User: A tryptophan, with its broad indole ring, sits in the site I am studying on a BON domain-containing protein from Chloroflexota.

The target sequence is: MFYQIKIEGHLSPLWEIEFEGLTITLEDSGETLLTGPVVDQAALHGLLKKIRDLGLPLVSAARLRPDQSEDSE

The starting minibinder, 81 residues long, is: SDRKIRRAVRREIRENPREAEANLSRLYGQAQVMLRRSQGRLRRNREAGDVENAASVQAAVDFVRAVLRIVQAALDRLRAQ

Predicted structure:
Amino acid sequence: MFYQIKIEGHLSPLWEIEFEGLTITLEDSGETLLTGPVVDQAALHGLLKKIRDLGLPLVSAARLRPDQSEDSE
Amino acid sequence: SDRKIRRAVRREIRENPREAEANLSRLYGQAQVMLRRSQGRLRRNREAGDVENAASVQAAVDFVRAVLRIVQAALDRLRAQ
């Protein structure tokens, strides 16, 4: 399963060392995206708990699916 | 762990030698903010008697302290060159 997790503020990409295979993308809006595979719901819960414990302000978490473009019709 | 942090720091210096000090300084500053926030959360959990969440947050505090220690040592070496 792929997730996109958004955090308020810009987080250095070097923090990828703590976020097991997630890619850090910095948005011009001043937010950070953590994007990548999350193997199951338990892994997602652990990731969100880590974000909370580190005091990172969570904005959203959304599951990405490979074919989500409905507008292509 | 300390080994993962050291590896990432060494990789940054190896791969981005002209930008490494700036990048590590940015990382250090973010770690300072994380430490303040996680210490505040630890205090609140302890005051509420939330033993499990306090233990979890203590682990986060310990990790951030390791980042600060390792990155500071690397910055000291870079600035001495």

How do they meet?

Model: The binder's second and third helices lie against target Trp15 and the stretch from Arg52 to Leu56, while its first helix reaches target Leu14 and Ile17. All structures and binding effects here are computed predictions, not laboratory measurements. Each candidate is built on, and compared with, the best design so far, called the reference.

User: In helix 2, binder Leu24 grazes target Leu14, and Leu27 rests against Leu14 and Trp15. In helix 3, Val57 meets target Asp53. How does L24F/L27W/V57D compare with the reference in affinity?

Model: It is predicted to fall far short. No reliable bound arrangement emerges, so contacts cannot explain why. Crowding by the rings or repulsion between the aspartates is possible, but no replacement is isolated.

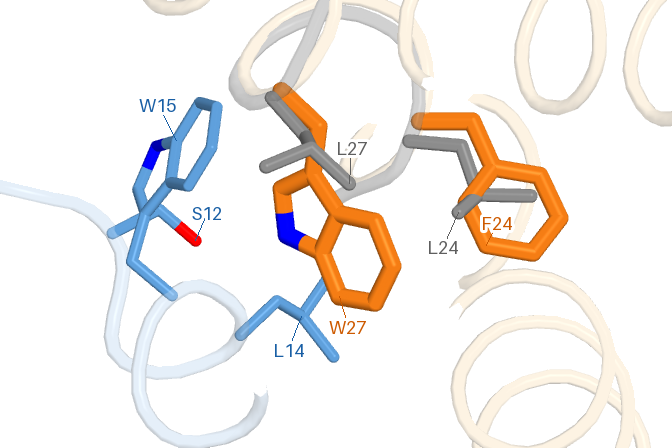
L27W and L24F are overlaid on the earlier pose near target Ser12, Leu14 and Trp15, with old side chains gray, new ones orange and target residues blue. Only one of the repeated predictions is pictured each time, with dashes for its possible hydrogen bonds; the description keeps to bonds found in a majority of the models.

User: Binder Ala31, in helix 2, sits against target Trp15. Is A31Y likely to strengthen binding?

Model: No, it is expected to weaken it greatly. The binder cannot be placed with confidence, perhaps because only a small side chain fits beside the indole.

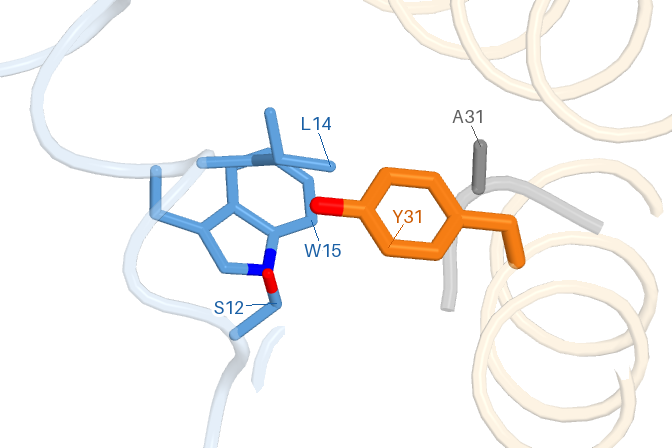
A31Y is shown with target Ser12, Leu14 and Trp15.

User: Binder Met34, in helix 2, contacts target Trp15 and Leu56. Does M34Y leave binding better or worse?

Model: Much worse, in the prediction. Tyrosine keeps both partners and adds target Leu11, so lost contacts are not the explanation. A rigid ring may fit less comfortably than flexible methionine.

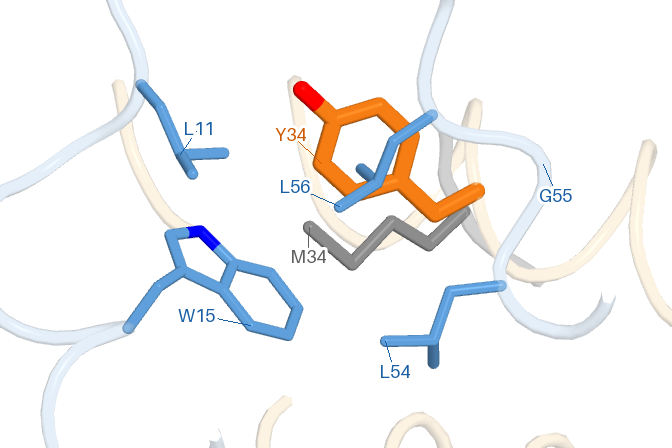
M34Y is shown with target Leu11, Trp15 and Leu56.

User: Binder Lys4, in helix 1, touches target Ile17, and Arg37, in helix 2, hydrogen-bonds to the backbone of target Gly55. Say whether changing both along with Met34, as K4T/M34F/R37L, hurts or helps.

Model: It hurts predicted binding badly. Thr4 still touches Ile17, Phe34 adds target Leu11, and Leu37 meets Gly55 without the hydrogen bond. The ring or the missing bond could be responsible.

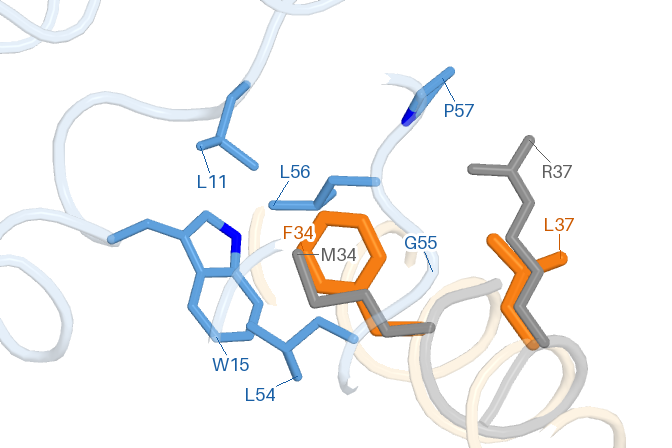
M34F and R37L appear with target Leu11, Trp15, Gly55 and Leu56.

User: In helix 3, binder Ser56 hydrogen-bonds to target Asp53, Val57 leans on that aspartate, and Val67 meets target Trp15. How does S56H/V57T/V67Y compare with the reference?

Model: Its modelled binding falls far below. His56 trades the bond for contact with target Lys49, Thr57 only brushes Asp53, and Tyr67 stays on Trp15. A looser hold on Asp53 and extra bulk by Trp15 are both plausible causes.

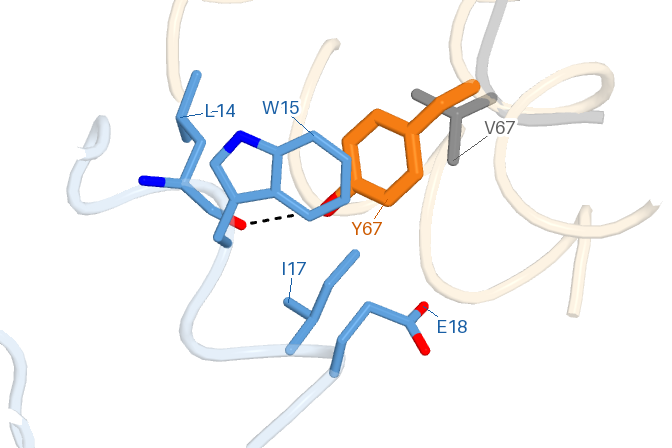
V67Y appears with target Leu14, Trp15, Ile17 and Glu18.

User: Is V67Q alone, at that same contact with target Trp15, likely to strengthen binding?

Model: No, a large loss is predicted. Glutamine still reaches Trp15, but binder Ala31 no longer does. Both glutamine and tyrosine are larger and more polar than valine, suggesting that a compact hydrocarbon suits this spot.

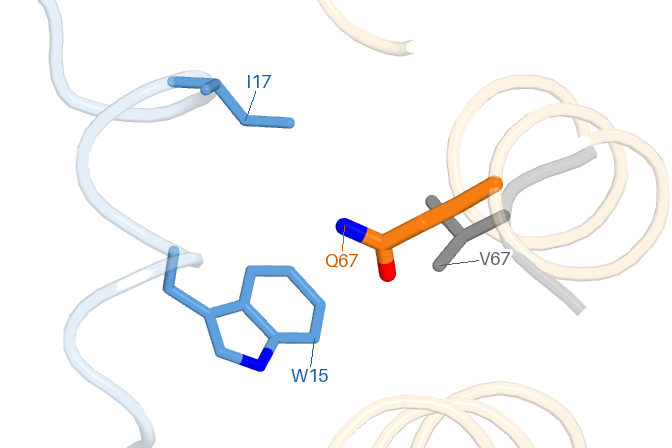
V67Q appears beside target Trp15 and Ile17.

User: Binder Ala60, in helix 3, lies against target Asp53. Tell me whether A60Y makes binding better or worse.

Model: Far worse, as computed. Tyrosine reaches target Lys50, Asp53 and Leu54, while binder Ser56 switches its hydrogen bond from Asp53 to target Lys49. The ring may push the helix out of position.

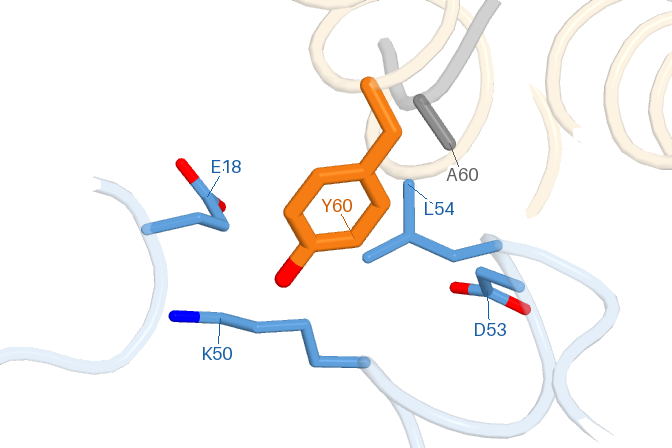
A60Y is drawn with target Glu18, Lys50, Asp53 and Leu54.

User: Binder Ser38, in helix 2, just brushes target Asp53. Does S38H hurt or help?

Model: It is predicted to hurt severely. There is no dependable complex to inspect, though histidine may simply need more room than is available.

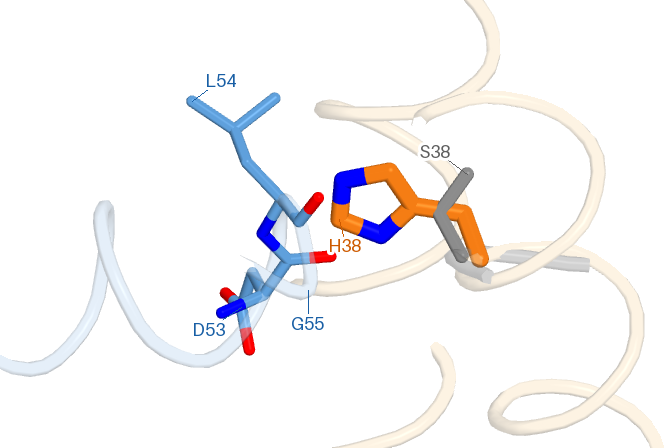
S38H is overlaid on the earlier pose near target Asp53, Leu54 and Gly55.

User: Binder Leu27 rests on target Leu14 and Trp15. How does L27F compare with the reference in affinity?

Model: It is predicted to outperform it by a wide margin, and becomes the new reference. Phenylalanine keeps the same partners, and its flat, moderately sized ring probably covers their nonpolar surface more fully.

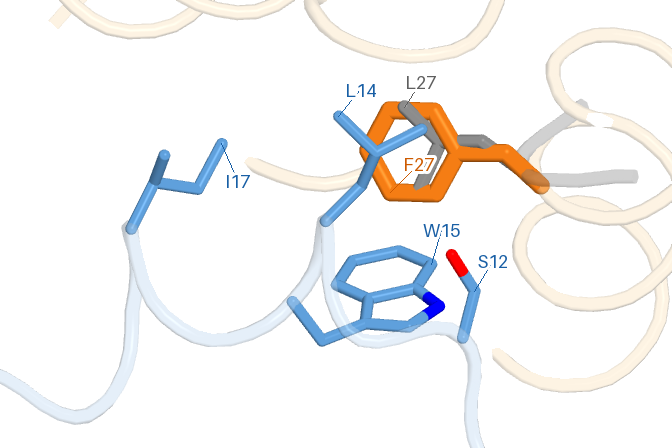
L27F is drawn with target Ser12, Leu14, Trp15 and Ile17.

User: Binder Gln39, in helix 2, has no lasting contact with the target. Is Q39L likely to strengthen binding?

Model: No, the prediction is neutral, and the reference stays. Leucine also misses the target. Elsewhere, binder Ser38 gains a hydrogen bond to the backbone of target Asp53 while binder Asn53 loses one to target Lys49, changes that may cancel.

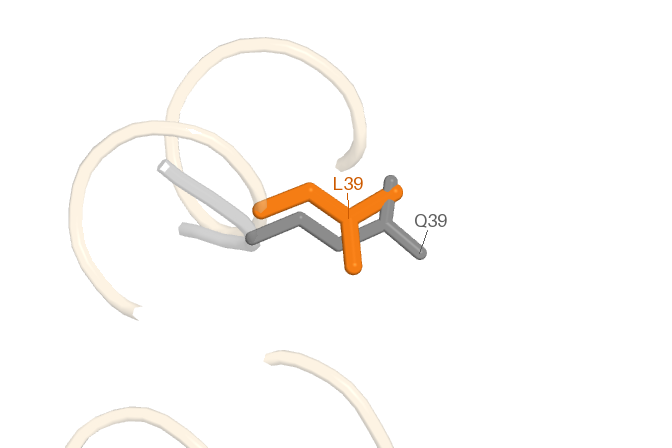
Q39L is shown with no target residue near enough to draw.

User: Binder Arg26, in helix 2, makes no consistent contact, while Ser38 grazes target Asp53 and Val57 rests on it. Does R26I/S38A/V57A leave binding better or worse?

Model: Neither; modelled binding is about equal, so the candidate is set aside. Ile26 skims target Ser12, Ala38 skims Asp53, and Ala57 loses touch. Binder Arg41 gains a salt bridge to Asp53, possibly offsetting the loss of binder Asn53's bond to target Lys49.

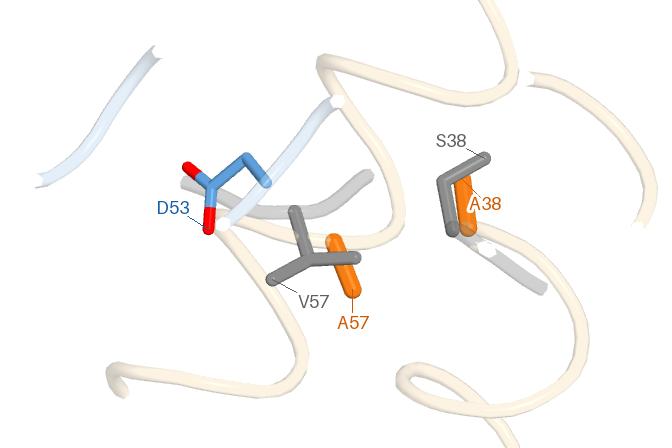
V57A and S38A appear with target Asp53.

User: In the reference, binder Lys4 forms a salt bridge with target Glu20, Phe27 covers Leu14 and Trp15, and Ala60 meets Asp53. Say whether K4Y/F27W/A60S hurts or helps.

Model: It hurts, according to the prediction. Tyr4 exchanges the salt bridge for hydrogen bonds to the backbone of target Pro13 and Ile17, and Ser60 adds target Leu54. Trp27 lies on target Ser12, Pro13 and Leu14, leaving Trp15, and binder Gln30 and Ala31 lose their packing against Trp15 too. Tryptophan may be too large at position 27, though its effect is not isolated.

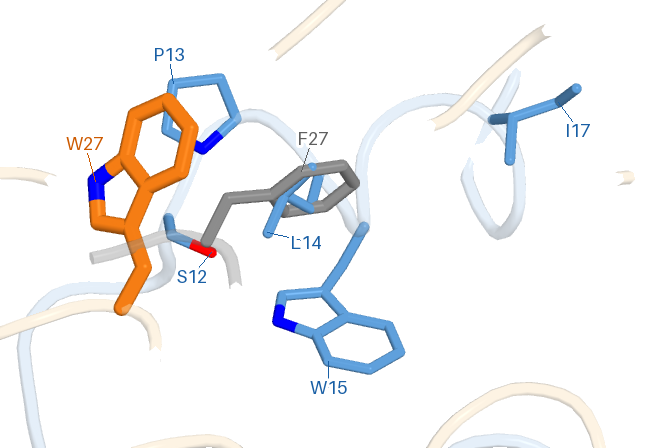
F27W is shown with target Ser12, Pro13, Leu14 and Trp15.

User: Binder Arg37 touches target Gly55 and bonds to its backbone. How does R37H compare with the reference?

Model: It matches it closely in predicted affinity and is not kept. Histidine contacts target Leu54 and Gly55 and bonds to the backbone of target Arg52. Binder Arg41 gives up its own bond there for a salt bridge with target Asp53, so one polar network apparently substitutes for another.

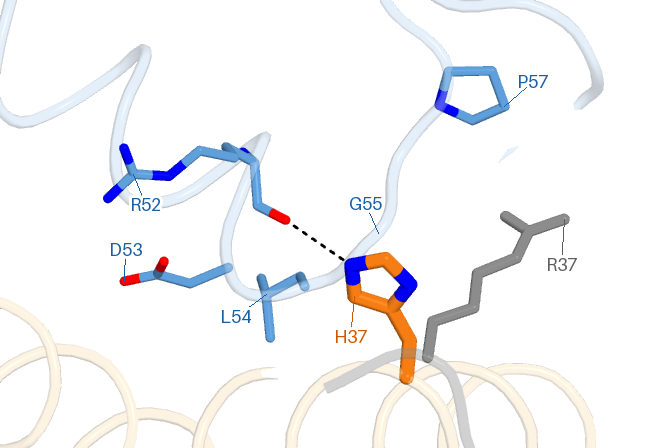
R37H is drawn with target Arg52, Asp53, Leu54 and Gly55.

User: Binder Lys4 pairs with target Glu20. Is K4M likely to strengthen binding?

Model: No, it is computed to be about neutral, so lysine stays. Methionine only grazes target Ile17, which suggests the lost salt bridge contributes little.

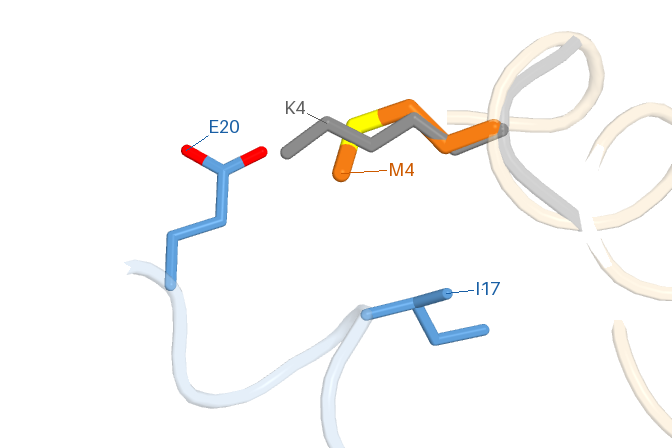
K4M appears with target Ile17 and Glu20.

User: Binder Met34 now nestles against target Trp15, Leu54 and Leu56. Tell me whether M34W makes binding better or worse.

Model: Far worse, as modelled. Tryptophan adds target Leu11, but binder Arg37 and Arg41 lose their packing against target Gly55 and Arg52, respectively. As with the other rings here, the shape probably fits poorly despite the longer reach.

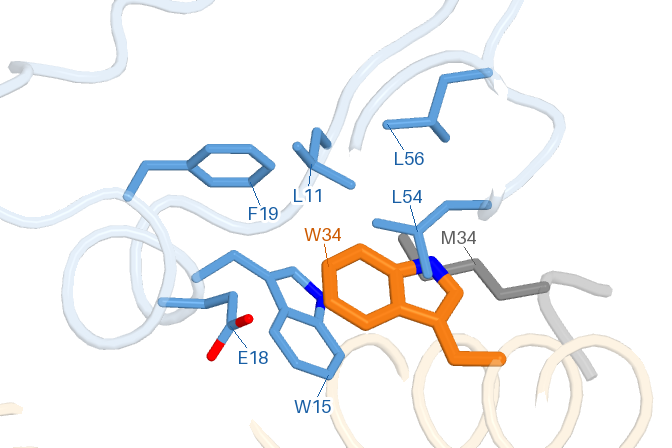
M34W is shown with target Leu11, Trp15, Leu54 and Leu56.

User: Binder Arg26 and Ala73, the latter in helix 3, lack stable target contacts, while Val57 rests on target Asp53. Does R26I/V57A/A73P hurt or help?

Model: It helps predicted binding and becomes the reference. Ile26 brushes target Ser12, Ala57 brushes Asp53, and binder Arg41 settles against Asp53, while Pro73 stays off the target. The earlier candidate with S38A in place of A73P is neutral, so adding proline or keeping Ser38 may matter. Proline can bend a helix, but the contacts do not explain the gain.

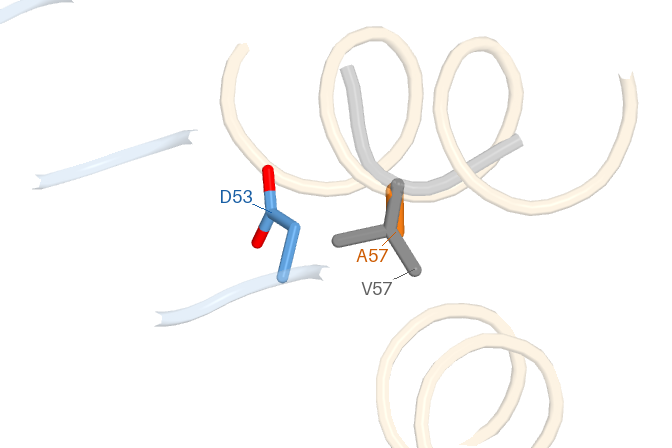
V57A is drawn with target Asp53.

User: Which design is best overall?

Model: The one carrying R26I/L27F/V57A/A73P, which is predicted to bind far better than the start, with a confidently modelled interface.

Its sequence is: SDRKIRRAVRREIRENPREAEANLSIFYGQAQVMLRRSQGRLRRNREAGDVENAASAQAAVDFVRAVLRIVQPALDRLRAQ

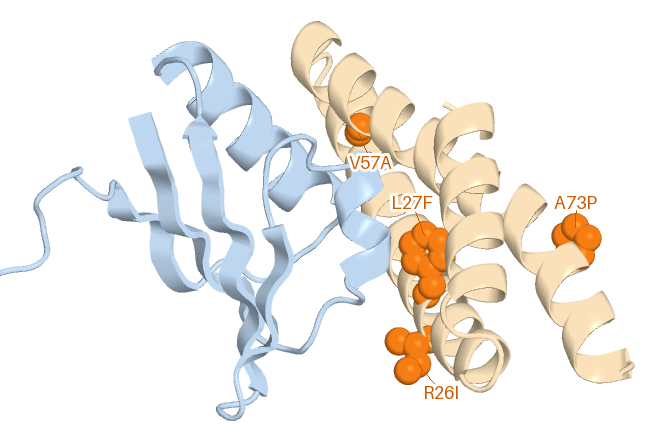
The whole final complex shows the target in pale blue, the binder in pale orange and the side chains that differ from the start as orange spheres.

User: What does this target want from a binder?

Model: The predictions favor a close, largely nonpolar fit around target Trp15. On the binder, that means phenylalanine at 27, the clearest single gain, with small Ala31, flexible Met34 and compact Val67. Binder Phe63 also lies against Trp15, and Gln30 hydrogen-bonds to it and to the nearby target backbone, though no candidate varies either.

Along target Arg52 to Gly55, they favor hydrogen-bonding partners: arginine or histidine at binder position 37, with Arg41 and Ser56 nearby, and small residues at 38 and 60. Binder positions 4, 26 and 39 appear more tolerant, and 57 accepts alanine.

They argue against aromatic rings at 31, 34, 38 and 60, glutamine at 67 and, less certainly, tryptophan at 27. A larger side chain that touches more of this target often yields weaker predicted binding.